Interviewer: A binder at this site has to cover exposed hydrophobic side chains while accommodating the acidic and basic ones around them, on a surface made almost entirely of helices. The target is a bacterial GatB/YqeY domain-containing protein.

Its sequence is: MSLKDTLAEDLKTAMRAGDEVRKSTLRLLLTAITKAEVPGEDDPGAGRQTLDDNHVIAVIAGQAKQRRQSIDAFTRARREDLVQIEQAELDVLQTYLPAQLSREEIAAEARKAVDETGASSPADKGKVMPVLMKRLGDRADGRTVNEVVTELLSGSSS

The starting design, a 63-residue minibinder, is: MTKEEKKELYKEVLEVAARKLERYEEVFKAMKAEGEPPASDPYAKKLYEKYSPLFKKVKKAAQ

How does it sit?

Designer: Every structure and outcome I describe is computed, not measured. The binder's first helix runs from the target's Ala73 and Phe74 across to its Leu28 and Lys35. The second lies against the target's Val21, Leu82 and Ile85. Each round modifies the current lead, initially this starting design, and is compared with it.

Interviewer: Does aspartate in place of the binder's Tyr43 reduce its affinity for the target?

Designer: Yes, it is predicted to. Tyr43, on the second helix, rests against the target's Glu20, Val21 and Ser24. The variant has no reliable pose, so I can only infer that losing the ring and putting a negative charge near Glu20 is costly. Tyr43 stays.

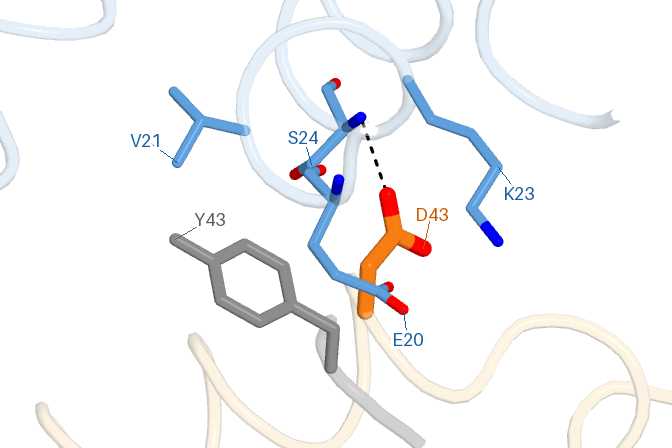
Aspartate in place of Tyr43 near the target's Glu20, Val21 and Ser24, with the old side chain gray, the new one orange and target residues blue. Throughout, dashed lines are the polar contacts of just the one model drawn; the discussion ignores those that don't recur across predictions.

Interviewer: Would you expect tyrosine in place of Leu47, together with histidine in place of Tyr51, to help the binder engage?

Designer: No, the pair should hinder engagement. Both second-helix residues touch the target's Ile85, and Tyr51 also covers its Phe74 and Leu82 and hydrogen-bonds to its Glu86. The new arrangement is uncertain. Crowding at 47 or a smaller, more polar ring at 51 could be responsible, and neither is kept.

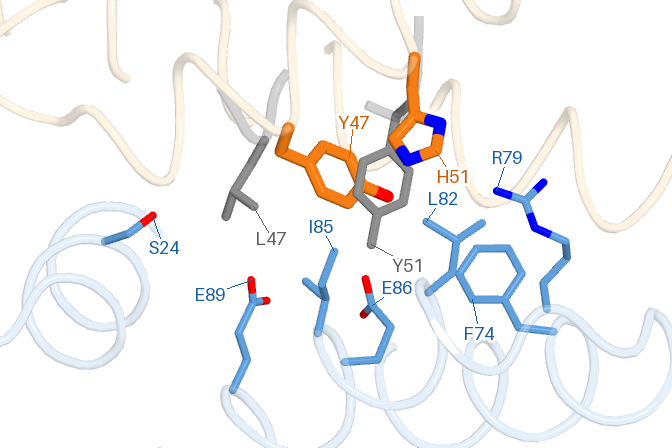
Tyrosine in place of Leu47 and histidine in place of Tyr51, near the target's Phe74, Leu82, Ile85 and Glu86.

Interviewer: Does binding get worse or better with just alanine in place of Tyr51?

Designer: Much worse, most likely, with no dependable model of the complex. A methyl group can neither span the target's Phe74, Leu82 and Ile85 nor hydrogen-bond to its Glu86. This single substitution suggests that Tyr51 is an anchor, and it remains.

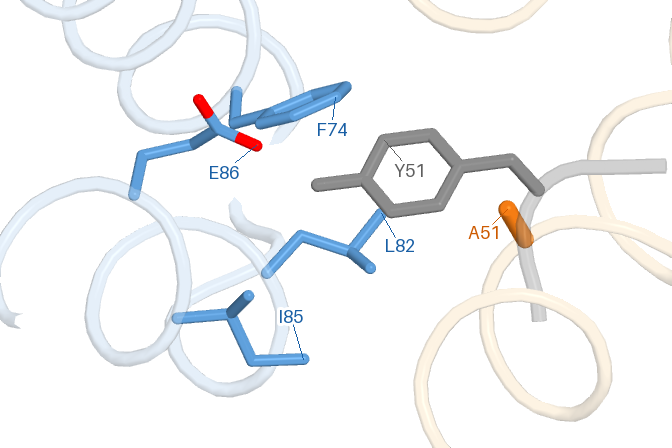
Alanine in place of Tyr51, near the target's Phe74, Leu82, Ile85 and Glu86.

Interviewer: Verdict on tyrosine in place of Leu9?

Designer: Detrimental, by prediction. Leu9, early in the first helix, fits against the target's Ala73, Arg76 and Ala77. Tyrosine keeps the latter two but leaves Ala73. One like-charge pairing eases, between the binder's Glu12 and the target's Asp72, while another appears, between the binder's Lys50 and the target's Arg79. Branched leucine probably fits better than a flat ring, and it stays.

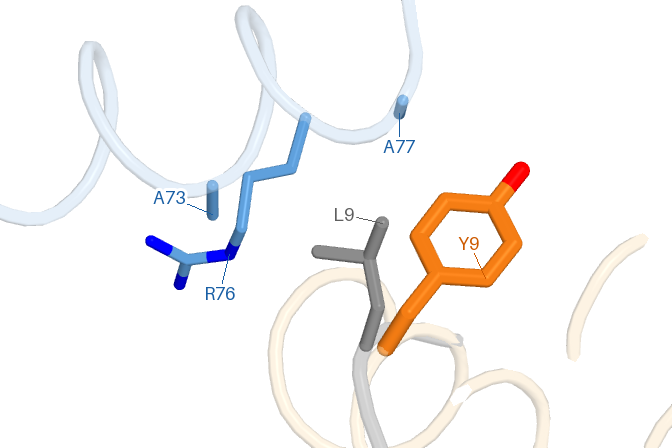
Tyrosine in place of Leu9, beside the target's Ala73, Arg76 and Ala77.

Interviewer: What does isoleucine in place of the binder's Arg23 do to affinity?

Designer: Nothing meaningful; predicted affinity holds steady. This first-helix position gives up a hydrogen bond to the target's Gln66 and instead packs against its Leu28 and Thr31. The binder's Glu26 also loses its salt bridge to the target's Lys35. Gains and losses seem to cancel, so the current lead is unchanged.

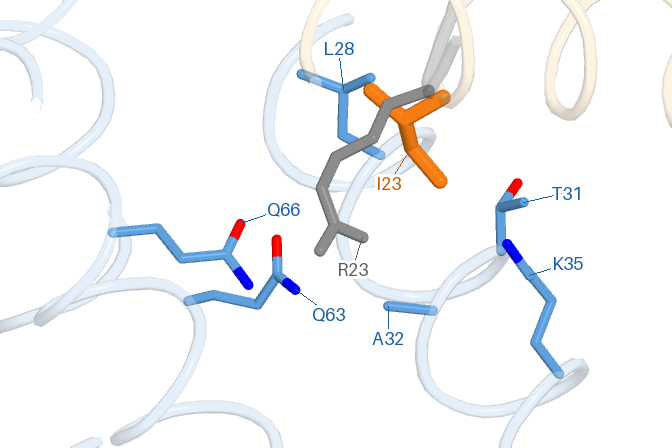
Isoleucine in place of Arg23, near the target's Leu28, Thr31, Lys35 and Gln66.

Interviewer: Does tyrosine in place of Val27 reduce affinity?

Designer: No, the prediction leaves it about as is. Val27, late in the first helix, touches the target's Arg27, Leu28 and Thr31. Tyrosine lets go of Thr31 but adds a hydrogen bond to that arginine. Meanwhile, the binder's Met31 and Glu36 lose contact with the same arginine, and its Asp41 loses a salt bridge to the target's Lys23. It looks like an even trade, and is not carried forward.

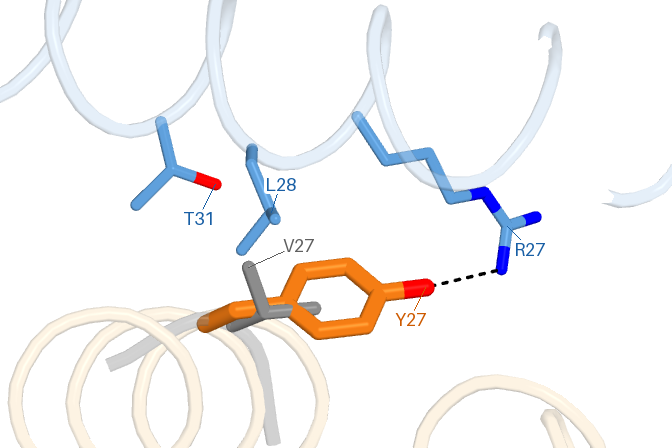
Tyrosine in place of Val27, beside the target's Arg27, Leu28 and Thr31.

Interviewer: Would you expect proline in place of Ala30, with methionine in place of Tyr51, to help?

Designer: No, they should hinder engagement. Ala30 only grazes the target's Thr31, but proline could disrupt the binder's first helix. Methionine is hydrophobic, yet lacks the ring and hydroxyl that Tyr51 offers the target's Phe74 and Glu86. The pose is too uncertain to apportion blame, and both are dropped.

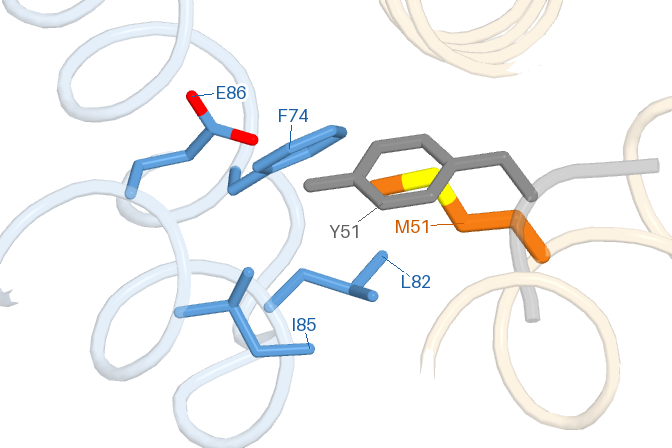
Methionine in place of Tyr51, near the target's Phe74, Leu82, Ile85 and Glu86.

Interviewer: Is binding worse or better with glutamine in place of Glu12?

Designer: Most likely neither. On the first helix, Glu12 forms a salt bridge with the target's Arg76 but sits near its negative Asp72. Glutamine removes the repulsion and hydrogen-bonds to Arg76 instead, while the binder's Tyr24 gains a hydrogen bond to the target's Ser24. The charge apparently costs about what it earns, and Glu12 stays.

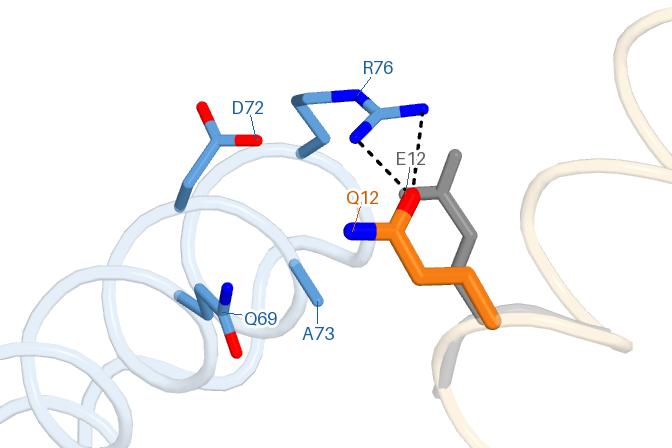
Glutamine in place of Glu12, beside the target's Asp72 and Arg76.

Interviewer: Verdict on arginine in place of Val27, plus tyrosine in place of Leu54?

Designer: Beneficial in the prediction, so this becomes the current lead. Leu54, on the second helix, only brushes the target's Arg79 and Leu82, whereas tyrosine lies against its Phe74 and Leu82. The new arginine keeps valine's contacts with the target's Arg27 and Leu28, despite the like charge, but not with Thr31.

Elsewhere, the binder's Val16 reaches the target's Gln69, its Tyr24 leaves the target's Leu28, and its Met31 and Glu36 leave the target's Arg27. Better hydrophobic coverage is a plausible explanation, but neither substitution can take the credit alone.

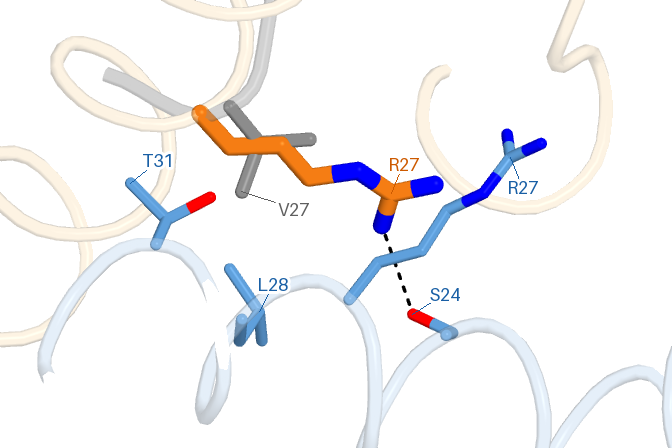
Arginine in place of Val27, near the target's Arg27, Leu28 and Thr31.

Interviewer: What does isoleucine in place of Leu14 do to affinity?

Designer: It lowers predicted affinity. Neither side chain at this first-helix position makes lasting contact with the target, so direct contacts don't explain it. Packing does disappear between the binder's Arg19 and the target's Gln66, and between its Glu26 and the target's Lys35. Perhaps branching next to the backbone shifts the helix. Leu14 is retained.

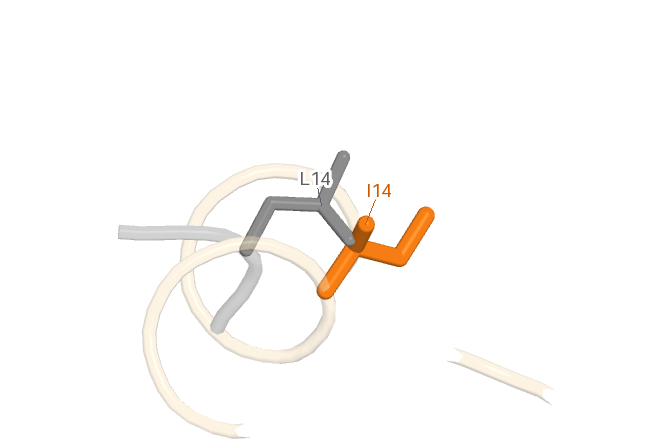
Isoleucine in place of Leu14, with no target residue close enough to be drawn.

Interviewer: Does lysine in place of the binder's Arg27 reduce affinity?

Designer: Yes, sharply, according to the prediction. Lysine remains close to the positive charge of the target's Arg27 but no longer packs against that residue or Leu28. The binder's Val16, Glu26 and Tyr54 also lose packing on the target's Gln69, Lys35 and Phe74, respectively. Valine, tyrosine and arginine all pack here, so I infer that lysine pays for the charge without that compensation. Arginine stays.

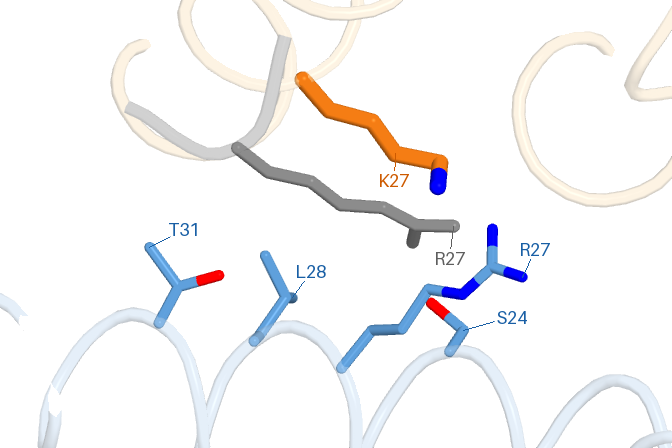
Lysine in place of the binder's Arg27, near the target's Arg27 and Leu28.

Interviewer: Would you expect arginine in place of Lys20 to help the binder engage?

Designer: Yes, it should help, and it joins the current lead. From the middle of the first helix, both residues form salt bridges with the target's Glu86 and Glu89 while sitting near its positive Arg67. The visible gain is the binder's Val16 settling against the target's Ala73. Arginine's broad guanidinium group may span the glutamates better, though the contacts don't establish that.

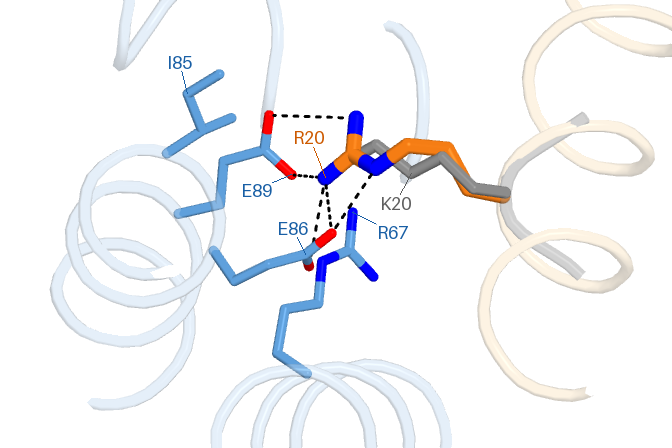
Arginine in place of Lys20, near the target's Arg67, Glu86 and Glu89.

Interviewer: Is binding worse or better with methionine in place of the binder's Arg27 and tryptophan in place of Tyr51?

Designer: Far worse, most likely. Methionine keeps the packing on the target's Arg27 and Leu28 without the repulsion, and the binder's Glu36 and Asp41 gain contact with that arginine. Tryptophan touches the target's Phe74, Leu82 and Glu86, but loses Ile85 and the hydrogen bond to Glu86. The binder's Val13 and Val16 both leave the target's Ala73, and Val16 leaves Gln69 too. The larger ring may unseat the first helix, but its effect isn't isolated. Neither is kept.

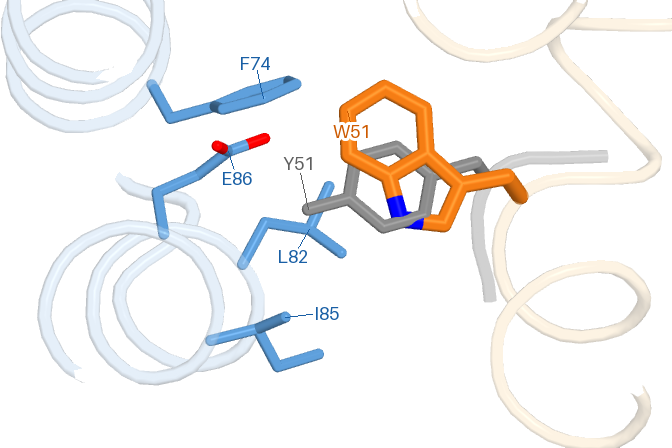
Tryptophan in place of Tyr51, beside the target's Phe74, Leu82, Ile85 and Glu86.

Interviewer: Verdict on aspartate in place of Tyr54?

Designer: Predicted to be strongly detrimental. In the current lead, Tyr54 covers the target's Phe74 and Leu82 and hydrogen-bonds to its Arg79. Aspartate makes a salt bridge with Arg79, but abandons the hydrophobic patch and approaches the target's negative Asp81. The binder's Val16 and Arg19 lose packing too. The salt bridge apparently cannot replace the ring's coverage, so Tyr54 stays.

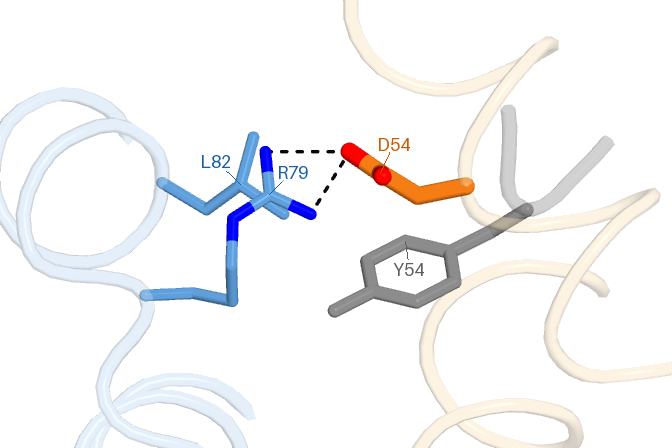
Aspartate in place of Tyr54 near the target's Arg79 and Leu82, with the old binder laid onto the new pose.

Interviewer: What do alanine in place of Val13 and methionine in place of Glu26 do to affinity?

Designer: They lower it greatly in the prediction, and no trustworthy pose emerges. Val13 sits against the target's Ala73 and Phe74, and Glu26 pairs with its Lys35. Trimming one and removing the other's charge could loosen the first helix toward both ends, though I can't say which matters more. Both are discarded.

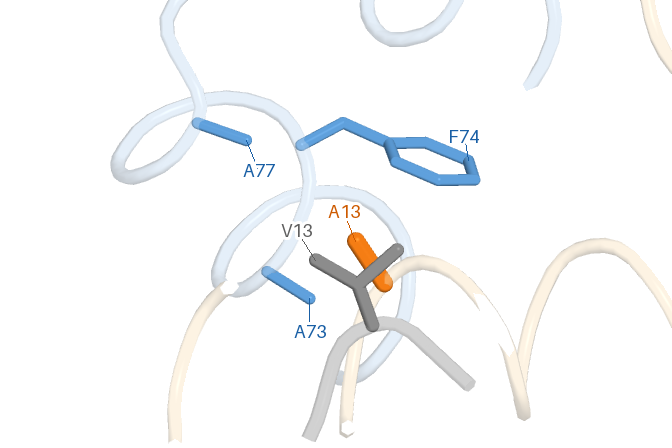
Alanine in place of Val13, near the target's Ala73, Phe74 and Ala77.

Interviewer: Does aspartate in place of Glu26 reduce affinity?

Designer: No, it raises predicted affinity, and enters the current lead. Aspartate preserves both the packing and the salt bridge with the target's Lys35, and the binder's Tyr24 regains the target's Leu28. The shorter side chain may let the helix sit closer while keeping the charge pair.

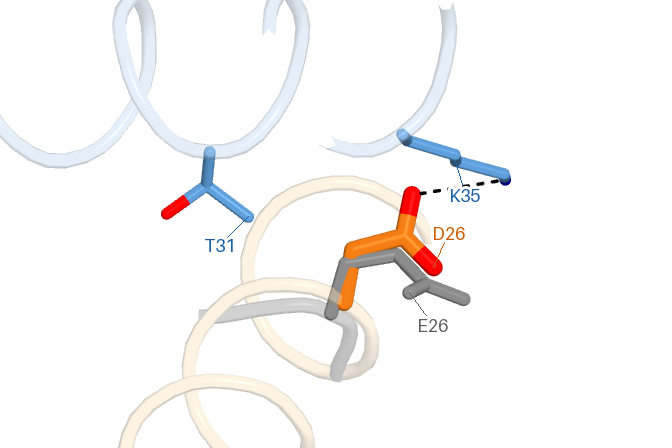
Aspartate in place of Glu26, beside the target's Thr31 and Lys35.

Interviewer: Would you expect phenylalanine in place of Arg20, with glutamine in place of the binder's Arg27, to help?

Designer: No, they should hinder engagement severely. Phenylalanine forfeits the salt bridges to the target's Glu86 and Glu89 and hardly reaches Glu86, while glutamine only skims its Leu28. The binder's Arg23 swaps the target's Gln66 for Glu86 and Leu28, and its Arg19 hydrogen-bonds to the target's Gln69, but its Val16 loses Gln69 and its Glu22 loses the target's Lys35. Either substitution could account for the drop, and neither is kept.

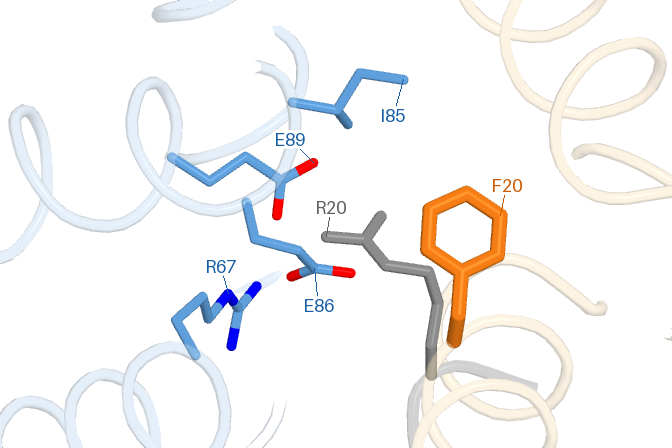
Phenylalanine in place of Arg20, near the target's Arg67, Glu86 and Glu89.

Interviewer: Which design comes out best overall?

Designer: The one carrying arginine in place of Lys20, aspartate in place of Glu26, arginine in place of Val27 and tyrosine in place of Leu54. It is predicted to bind far better than the starting design, with a confidently modelled interface.

Its sequence is: MTKEEKKELYKEVLEVAARRLERYEDRFKAMKAEGEPPASDPYAKKLYEKYSPYFKKVKKAAQ

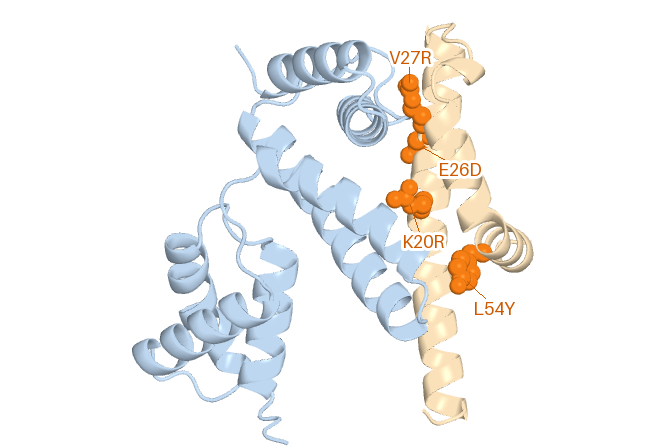
The whole final complex, with the target pale blue, the binder pale orange and the side chains that differ from the start as orange spheres.

Interviewer: What does this target want from a binder?

Designer: The predictions favor covering the target's Phe74, Leu82 and Ile85, with the binder's Tyr51 and Tyr54 supplying rings and hydroxyls that reach the target's Glu86 and Arg79. The binder's Leu9, Val13 and Val16 provide aliphatic packing around the target's Ala73, and its Tyr43 covers the target's Val21.

Around that core, they favor arginine at binder position 20 for the target's Glu86 and Glu89, a short acid at 26 for its Lys35, and a side chain at 27 that packs against its Arg27 and Leu28, arginine in the best design. Binder positions 12 and 23 appear more tolerant.

They disfavor shrinking the binder's interface tyrosines or exchanging them for acids, and putting tyrosine at 9. Even conservative substitutions need care: lysine at 27 and isoleucine at 14, away from the interface, both weaken predicted binding.